# Shaping a nanobody against UPF0102 protein ENL50_10965

The target is UPF0102 protein ENL50_10965 from a Deltaproteobacteria bacterium.

Target sequence: MFFKQKLGEKGEKLARGYLRKKGYRILEERYRTRFGELDLICREGKTIIFVEVRARKLEDGIKVEESIRDRKIEHLVKSAQVWLGRKRLKGFKLRFDLISVNFAIHPPELVHYPGWIQSHLDL

Starting nanobody, numbered sequentially: QVQLVESGGGLVQAGGSLRLSCAASGFTSSILVMYWYRQAPGKEREWVAAIYVVIDRTEYADSVKGRFTISRDNAKNTVYLQMNSLKPEDTAVYYCYVQGVGNYWGQGTQVTVSA

Structure prediction before any mutation:
């Protein structure tokens, strides 16, 4: 647990830097609900973006976009609803992104999948 | 493909009532919030009401509180707007908006309230 916690923290730090450089405003970090935790919540214009960050160190043959389970996606969506209800935001578009950080490569490879969770669920 | 179809608009005298419907079709299970918006001629689209599907919470613009009620039919993926005590200033095109994993607008239904 200790090493996984530090790897996740490093991945989130890289993701925050990447998102800020893209002009996203970070609204929340590690937002907890009864359904789970949202890694990052961002805003770009009139779009709210919920970002899942997946950090890994080993190549295990499983694509990062395929490693997110349907139950995790359901919990992300429910947690987003809790956050939206408390913030009372209207008229914003919502987007659910994945950021993958692969520490097995130097420098670490960061890949951003805008709207990946939405397309995964729309099937 | 997701489609939103509004219905129930029309011409009504001040003090009257209308019930708008928004039927969502071709959708996934990803709907988080369903809204009603309206747009009067020459004005910007404004929010009217919201229903937060997961937490089952409703909210209303101050201008319609006590007169309008938003509700949904879970079995039909349909949201309703019951509009009572209508006023001429309620005249607008009313739009359904679904916010979730995808974001979709309906095409609108005209409501006209005569004095």
């Amino acid at each position: 647990m200790f090493f996984k916690q530090k790897l996740g923290e490093k991945g989130e730090k890289l993701a925050r830097g990447y998102l800020r450089k893209k002009g996203y405003r970070i609204l929340e970090e590690r937002y907890r609900t009864r359904f789970g935790e949202l890694d990052l919540i961002c805003r770009e214009g009139k779009t709210i973006i919920f970002v899942e960050v997946r950090a890994r160190k080993l190549e295990d043959g499983i694509k990062v976009e395929e490693s997110i389970r349907d139950r995790k996606i359901e919990h992300l969506v429910k947690s987003a609803q809790v956050w939206l209800g408390r913030k009372r935001l209207k008229g914003f578009k919502l987007r659910f992104d994945l950021i993958s950080v692969n520490f097995a490569i130097h420098p670490p490879e960061l890949v951003h999948y805008p709207g990946w969770i939405q397309s995964h669920l729309d099937l | 493909q997701v489609q939103l179809v509004e219905s129930g608009g029309g011409l009504v005298q001040a003090g009257g009532s209308l019930r708008l419907s928004c039927a969502a079709s071709g959708f996934t299970s990803s709907i988080l919030v369903m809204y009603w918006y309206r747009q009067a001629p020459g004005k910007e689209r404004e929010w009217v009401a919201a229903i937060y599907v997961v937490i089952d919470r409703t909210e209303y613009a101050d201008s319609v509180k006590g007169r309008f009620t938003i509700s949904r039919d879970n079995a039909k993926n349909t949201v309703y707007l019951q509009m009572n005590s209508l006023k001429p200033e309620d005249t607008a095109v009313y739009y359904c908006y679904v916010q979730g994993v995808g974001n979709y607008w309906g095409q609108g239904t005209q409501v006209t309230v005569s004095a």

All structures and binding effects described here come from computation, not measurement.

## The three CDR loops

Can you tell me whether S30→V + L32→S + Y35→R improves the affinity of the starting nanobody, our first reference?

Result: No, predicted affinity drops. In the reference, binder L32 rests against target V77 and Q81, binder Y35 lies against target K90, and binder S30 has no stable partner. This CDR1 variant cannot be placed reliably. Serine may give up useful hydrophobic bulk, and arginine may repel the lysine.

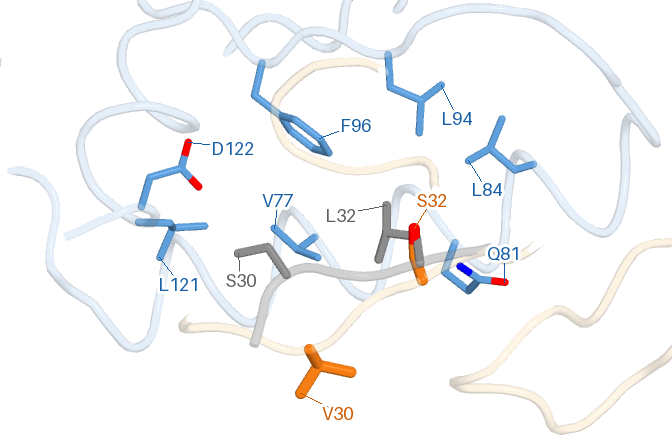
L32→S + S30→V overlaid on the reference pose near target V77, Q81 and L121, with old side chains gray, new ones orange and target residues blue. In every panel, a dashed line is a polar contact in that particular model; the text goes by what most predictions agree on, which may be fewer bonds.

How would V54→L + Q99→L + N103→E change engagement with the target?

Result: It weakens modelled engagement. Binder V54 in CDR2 touches target K78 and Q81, while Q99 and N103 in CDR3 hydrogen-bond to the backbone of target F92 and L94, respectively. Neither leucine nor charged glutamate has a side chain that can donate such a bond, which may be why no clear pose emerges.

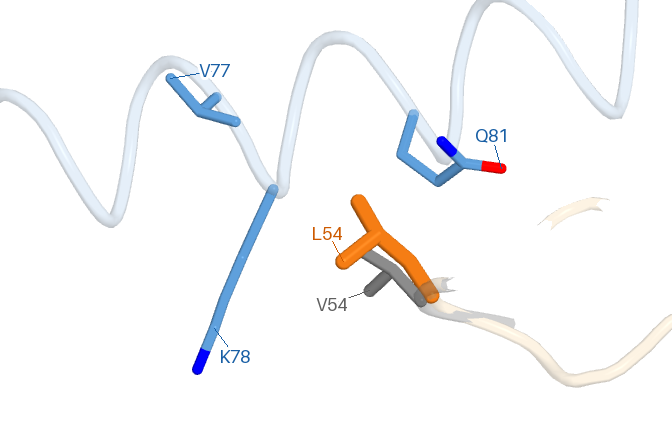
V54→L overlaid on the reference pose beside target V77, K78 and Q81.

In which direction do you predict Y52→R + I55→K shifts affinity?

Result: Downward; affinity is expected to drop. In CDR2, Y52 covers target Q81, L84 and G85, and binder I55 grazes target R34, Q81 and V82. The variant's position is uncertain, but flexible, positive side chains plausibly suit this partly nonpolar surface poorly, especially near an arginine.

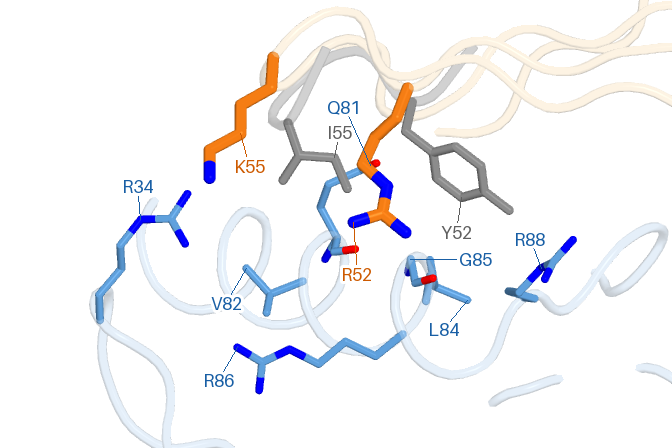
Y52→R + I55→K overlaid on the reference pose near target R34, Q81, L84 and G85.

After L32→F + N103→I, does the nanobody bind more or less avidly?

Result: More avidly, by prediction, and this variant becomes the reference. Binder F32 keeps the backbone hydrogen bond to target Q81 and the contact with V77, and now reaches target L94 and F96, a hydrophobic patch suited to an aromatic ring. Binder I103 gives up asparagine's hydrogen bond and lies along target G91, F92 and K93.

The pose shifts, bringing binder I55 against target F35 and K78. Binder Y37 and Y97 lose their original bonds to the target backbone, and binder E59 its salt bridge to target K90. Better packing may outweigh these losses, though neither replacement can be credited alone.

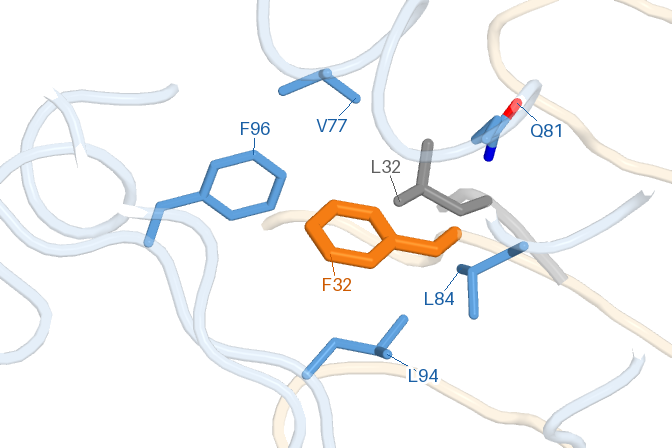
L32→F among target V77, Q81, L84, L94 and F96.

## Along the target's helix and strand

Is the V54→H + I103→H variant a poorer binder than the reference?

Result: Yes, a far poorer one in the model. Binder V54 fits against V77, K78 and Q81 on the target helix, and binder I103 against the target's G91 to K93 stretch. Polar histidine rings may fit these surfaces badly; the variant has no dependable pose.

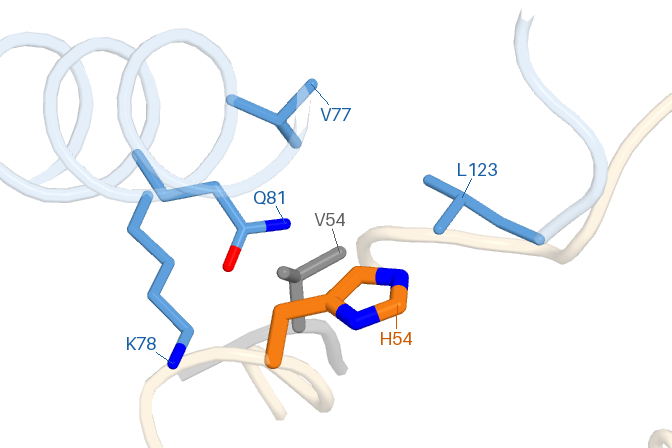
V54→H overlaid on the reference pose near target V77, K78 and Q81.

Would you tell me whether F32→L + R57→L + V101→P improves affinity?

Result: No, computed affinity falls sharply, and the pose is unresolved. Removing binder R57 should ease repulsion from target R34. However, the binder also loses the ring that meets target V77, L94 and F96, and proline may distort CDR3 where V101 skims the surface.

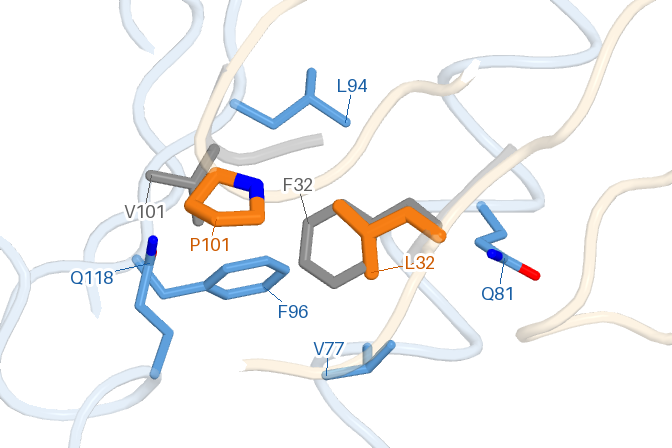
F32→L + V101→P overlaid on the reference pose near target V77, L94, F96 and Q118.

How would F32→D alone change engagement?

Result: It greatly weakens predicted engagement, leaving no convincing pose. This isolates binder position 32. Aspartate would put a small, charged group where the ring meets target V77, L94 and F96, probably sacrificing packing and paying a price to shed water.

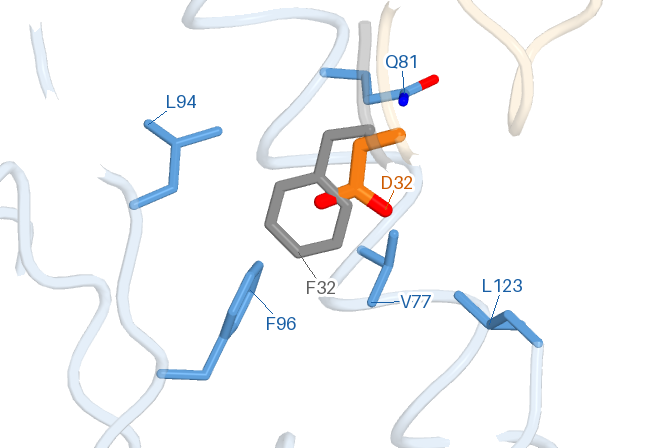
F32→D overlaid on the reference pose facing target V77, L94 and F96.

Which way does F32→L + V101→L + I103→T shift affinity?

Result: Steeply downward, the model says. Binder F32 and I103 both give way to smaller side chains, presumably thinning their packing around target F96 and K93. Binder V101 makes only light contact, and without a reliable pose we cannot tell what leucine does there.

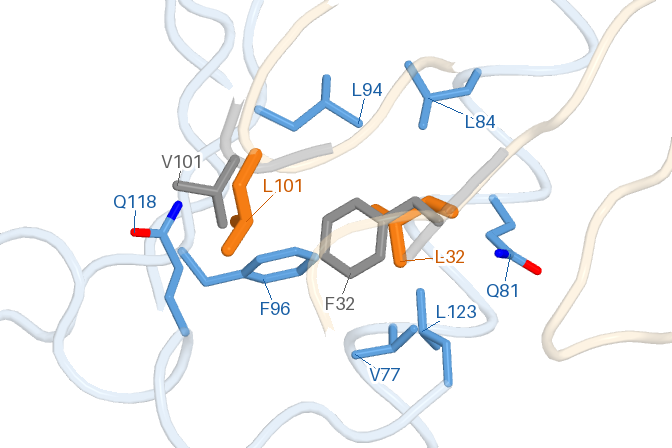
F32→L + V101→L near target V77, L94, F96 and Q118.

After V54→P + Y97→N + V101→I, is binding more or less avid?

Result: Far less avid, as computed, with no settled placement. Binder V54 hydrogen-bonds through its backbone to target Q81, and proline has no backbone NH to offer. In CDR3, Y97 leans on target K90 and bonds to its backbone, a reach that asparagine probably cannot match. Binder V101 has little contact to lose.

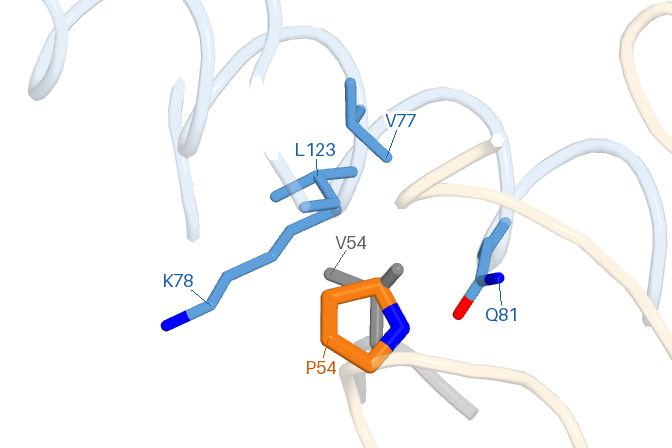
V54→P overlaid on the reference pose near target V77, K78 and Q81.

Is the I103→D variant a poorer binder than the reference?

Result: Yes, it is predicted to be poorer, and its pose is uncertain. Aspartate might seem a partner for target K93, but binder I103 meets that lysine and target G91 and F92 through packing. Nonpolar surface appears more useful here than an opposite charge.

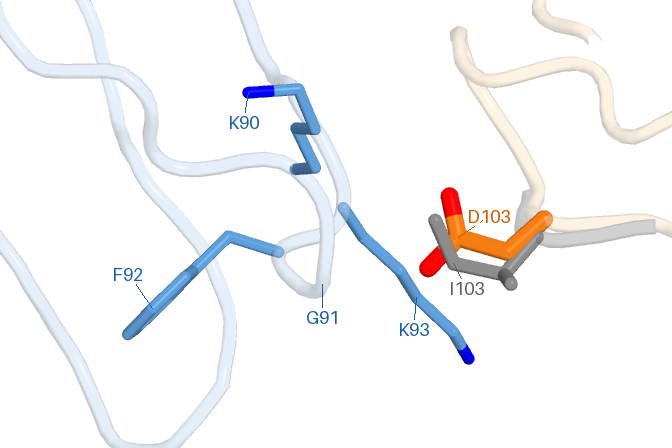
I103→D overlaid on the reference pose beside target K90, G91, F92 and K93.

Can you say whether S29→N + F32→L + V54→L improves affinity?

Result: No, modelled affinity drops a long way. Binder S29 has no lasting contact, so the likelier causes are the lost ring beside target L94 and F96 and a longer side chain crowding the target helix at K78 and Q81. The complex is too uncertain to confirm either.

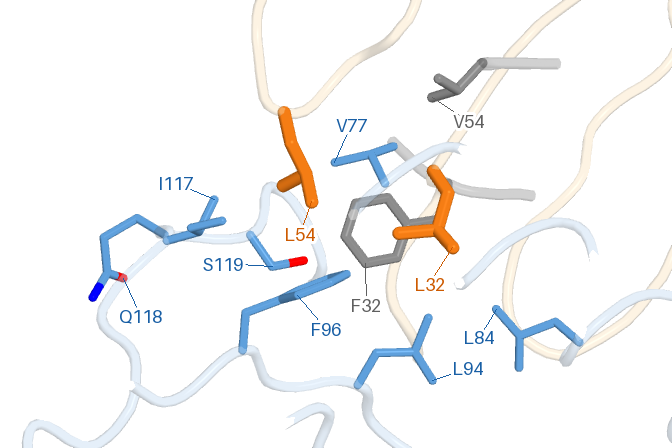
F32→L + V54→L with target V77, L84, L94 and F96.

## Around target Q81, K90 and Q118

How would V53→T + R57→K + V101→L change engagement?

Result: It strengthens predicted engagement, and all three replacements enter the reference. Binder L101 now rests against target Q118, which valine only brushed. Binder R57 sat near the like charge of target R34, whereas K57 has no regular partner, possibly relieving repulsion. Binder T53, like valine, only grazes target Q81. We cannot divide the credit, but V101→L evidently can belong to an improvement despite appearing in an earlier setback.

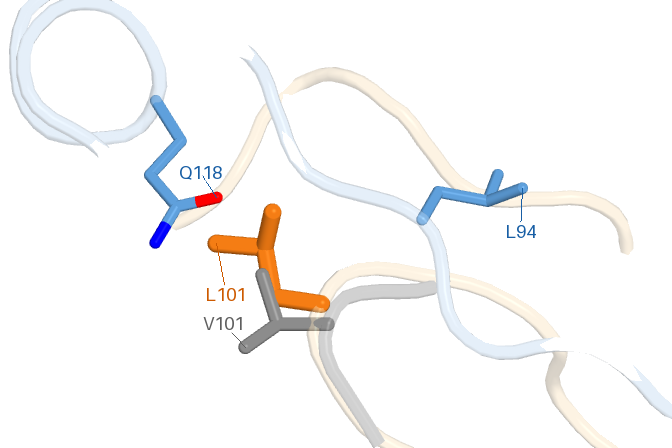
V101→L near target L94 and Q118.

In which direction does F32→V shift affinity?

Result: Downward, by prediction. In the current reference, binder F32 lies against target L123. Valine keeps the backbone bond to target Q81 and touches target Q81 and L94, but the binder's Y35, W47 and Y97 give up contacts with target K90 while other contacts form nearby. The smaller side chain may seat the whole nanobody less well.

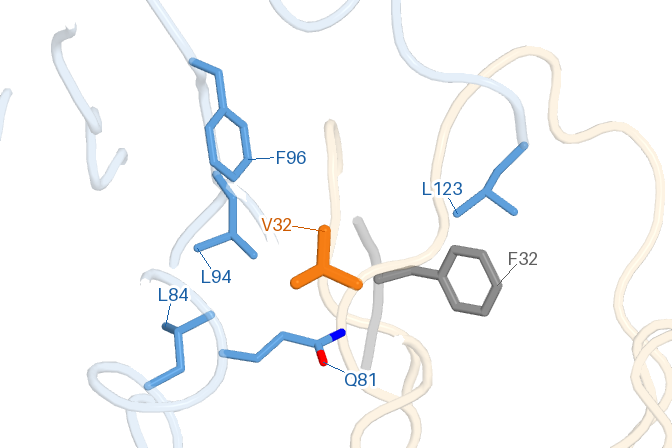
F32→V among target Q81, L94, F96 and L123.

After E59→T, does the nanobody bind more or less avidly?

Result: Far less avidly in the model. Binder E59 in CDR2 forms a salt bridge with target R88, which short, neutral threonine cannot reproduce, and no trustworthy pose remains. Since nothing else is replaced, this charge pair looks like an important anchor.

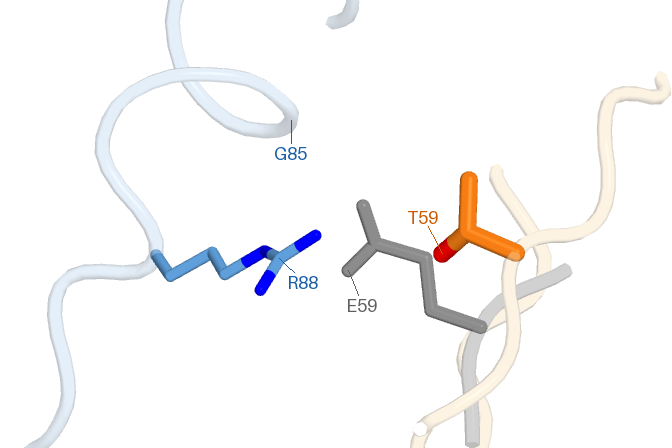
E59→T near target G85 and R88.

Is the Y52→E + Y97→F + Q99→L variant a poorer binder than the reference?

Result: Yes, it is expected to be much poorer. The binder trades the Y52 ring over target Q81 and G85 for a charge. It also loses the Y97 hydroxyl that bonds to the backbone of target K90, and the Q99 amide that bonds to the backbone of target L89, K90 and F92. Any of these losses could explain why the variant finds no definite position.

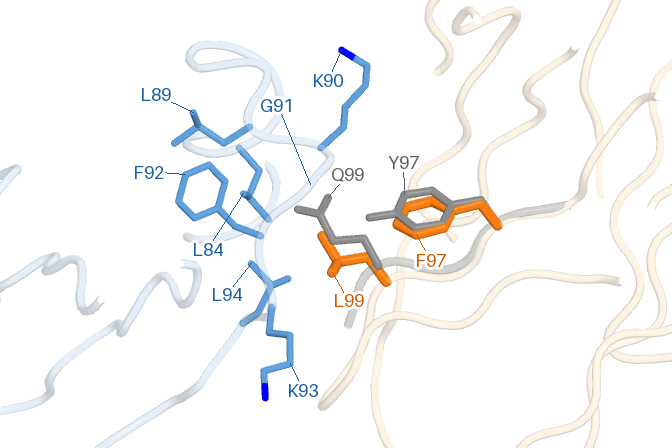
Q99→L + Y97→F overlaid on the reference pose along target L89, K90, F92 and L94.

Would you tell me whether S30→G + Y35→S improves affinity?

Result: No, computed affinity falls steeply. Binder S30 by now touches target L121 and L123, and binder Y35 lies against target K90. The variant's pose is unclear, but both replacements remove contact surface, and glycine may also loosen CDR1.

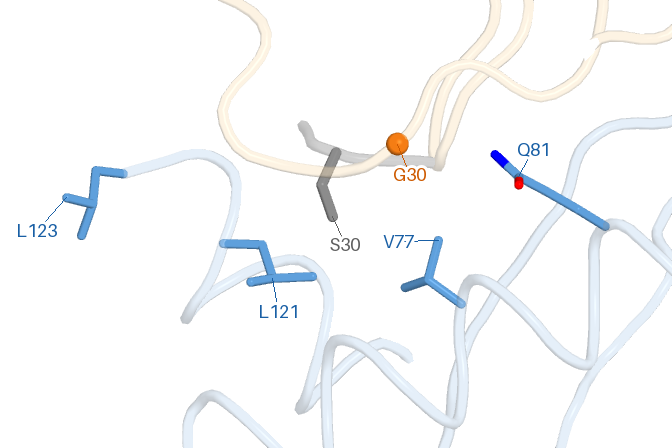
S30→G near target V77, Q81, L121 and L123.

How would L101→I + G102→I change engagement?

Result: It weakens predicted engagement. Binder I101 still meets target Q118, binder I102 loses only glycine's faint touch on target K93, and binder F32 gains contact with target L84. These small differences do not explain the decline.

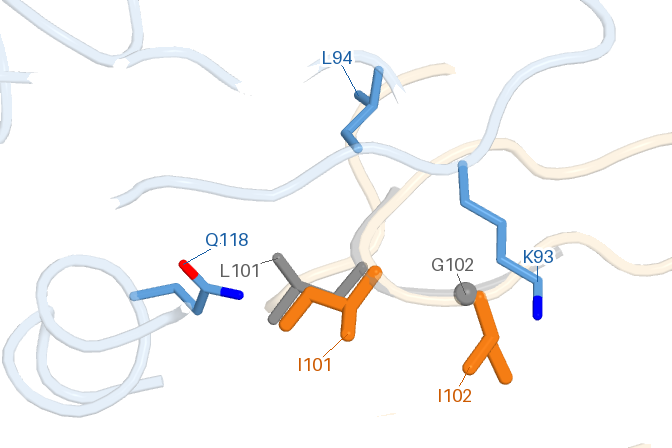
L101→I + G102→I near target K93, L94 and Q118.

Which way do you expect F27→K to shift affinity?

Result: Strongly upward, as modelled, and this variant becomes the reference. Binder F27 in CDR1 has no stable partner, and lysine merely skims target Q118, so direct contact does not explain the gain. Elsewhere, binder T53 gains a hydrogen bond to target Q81, binder L101 reaches target F96, binder Q99 moves its packing from target L94 to L84, and binder V54 leaves target V77. The benefit may come indirectly, from the loops resettling.

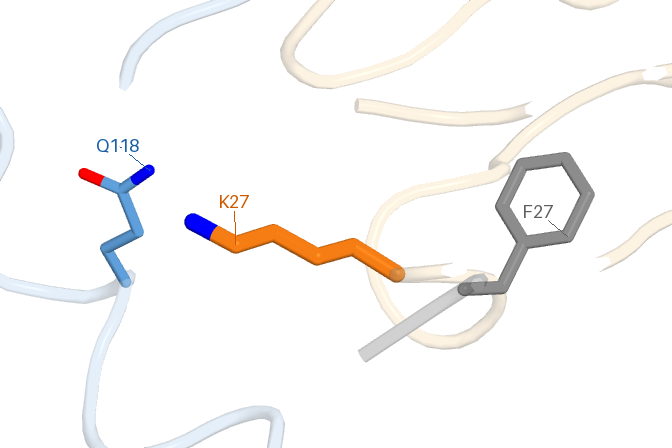
F27→K near target Q118.

After Y52→L + V54→I, is binding more or less avid?

Result: Far less avid, by prediction. Binder I54 keeps valine's contacts, but binder L52 meets target L84 and L89 instead of Q81 and G85. The pose shifts, and despite some new contacts, binder F32 loses its backbone bond to target Q81, binder Y35 leaves target K90, and binder I55 leaves target F35. Tyrosine's flat ring may suit the helix surface at glycine better than a branched side chain does.

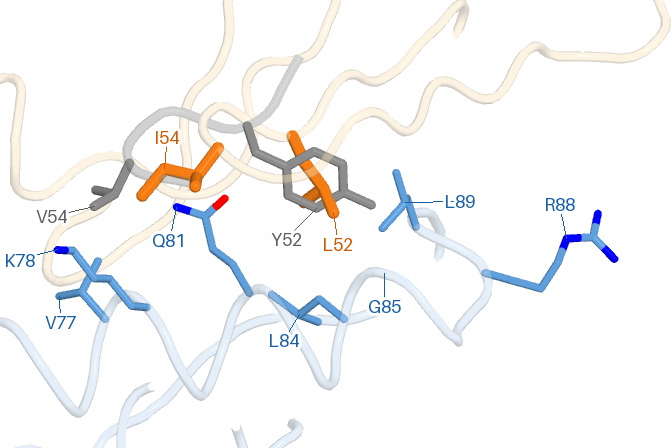
Y52→L + V54→I along target K78, Q81, L84, G85 and L89.

## The whole interface

The best design carries L32→F + N103→I + V53→T + R57→K + V101→L + F27→K and is predicted to bind far better than the start, with a confidently modelled interface.

Final nanobody: QVQLVESGGGLVQAGGSLRLSCAASGKTSSIFVMYWYRQAPGKEREWVAAIYTVIDKTEYADSVKGRFTISRDNAKNTVYLQMNSLKPEDTAVYYCYVQGLGIYWGQGTQVTVSA

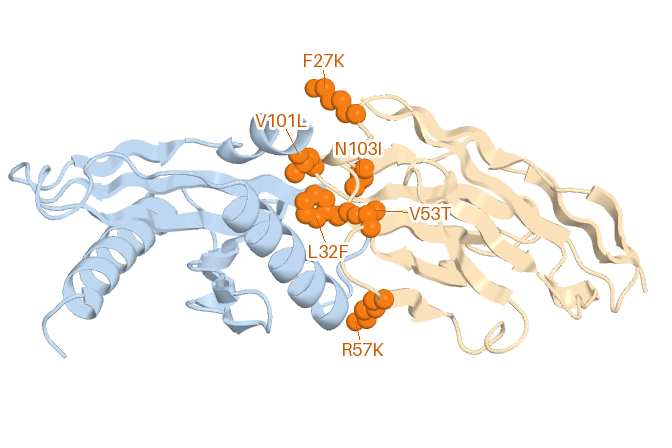
The final complex, with the target pale blue, the binder pale orange and side chains that differ from the start shown as orange spheres.

What does this target want from a binder? The predictions favor an aromatic ring at binder position 32, facing target V77, L94 and F96. Along the target helix they favor binder Y52 over G85, with compact V54 and nonpolar I55 bonding through their backbones to target Q81. The target's loop calls for more polar partners: binder E59 pairs with target R88, and binder Y97 and Q99 hydrogen-bond to the loop's backbone, while the rings of binder Y35 and W47 lie against target K90. Nonpolar L101 and I103 in CDR3 cover target F96, Q118 and K93. At binder position 27, lysine is preferred to phenylalanine despite making little contact.

The predictions argue against shrinking or charging binder position 32, putting aspartate at 103, or removing the acid at 59. More tentatively, because those replacements come in groups, they disfavor losing the tyrosines at 35, 52 and 97, enlarging V54, removing the Q99 amide, or putting proline into the contact loops.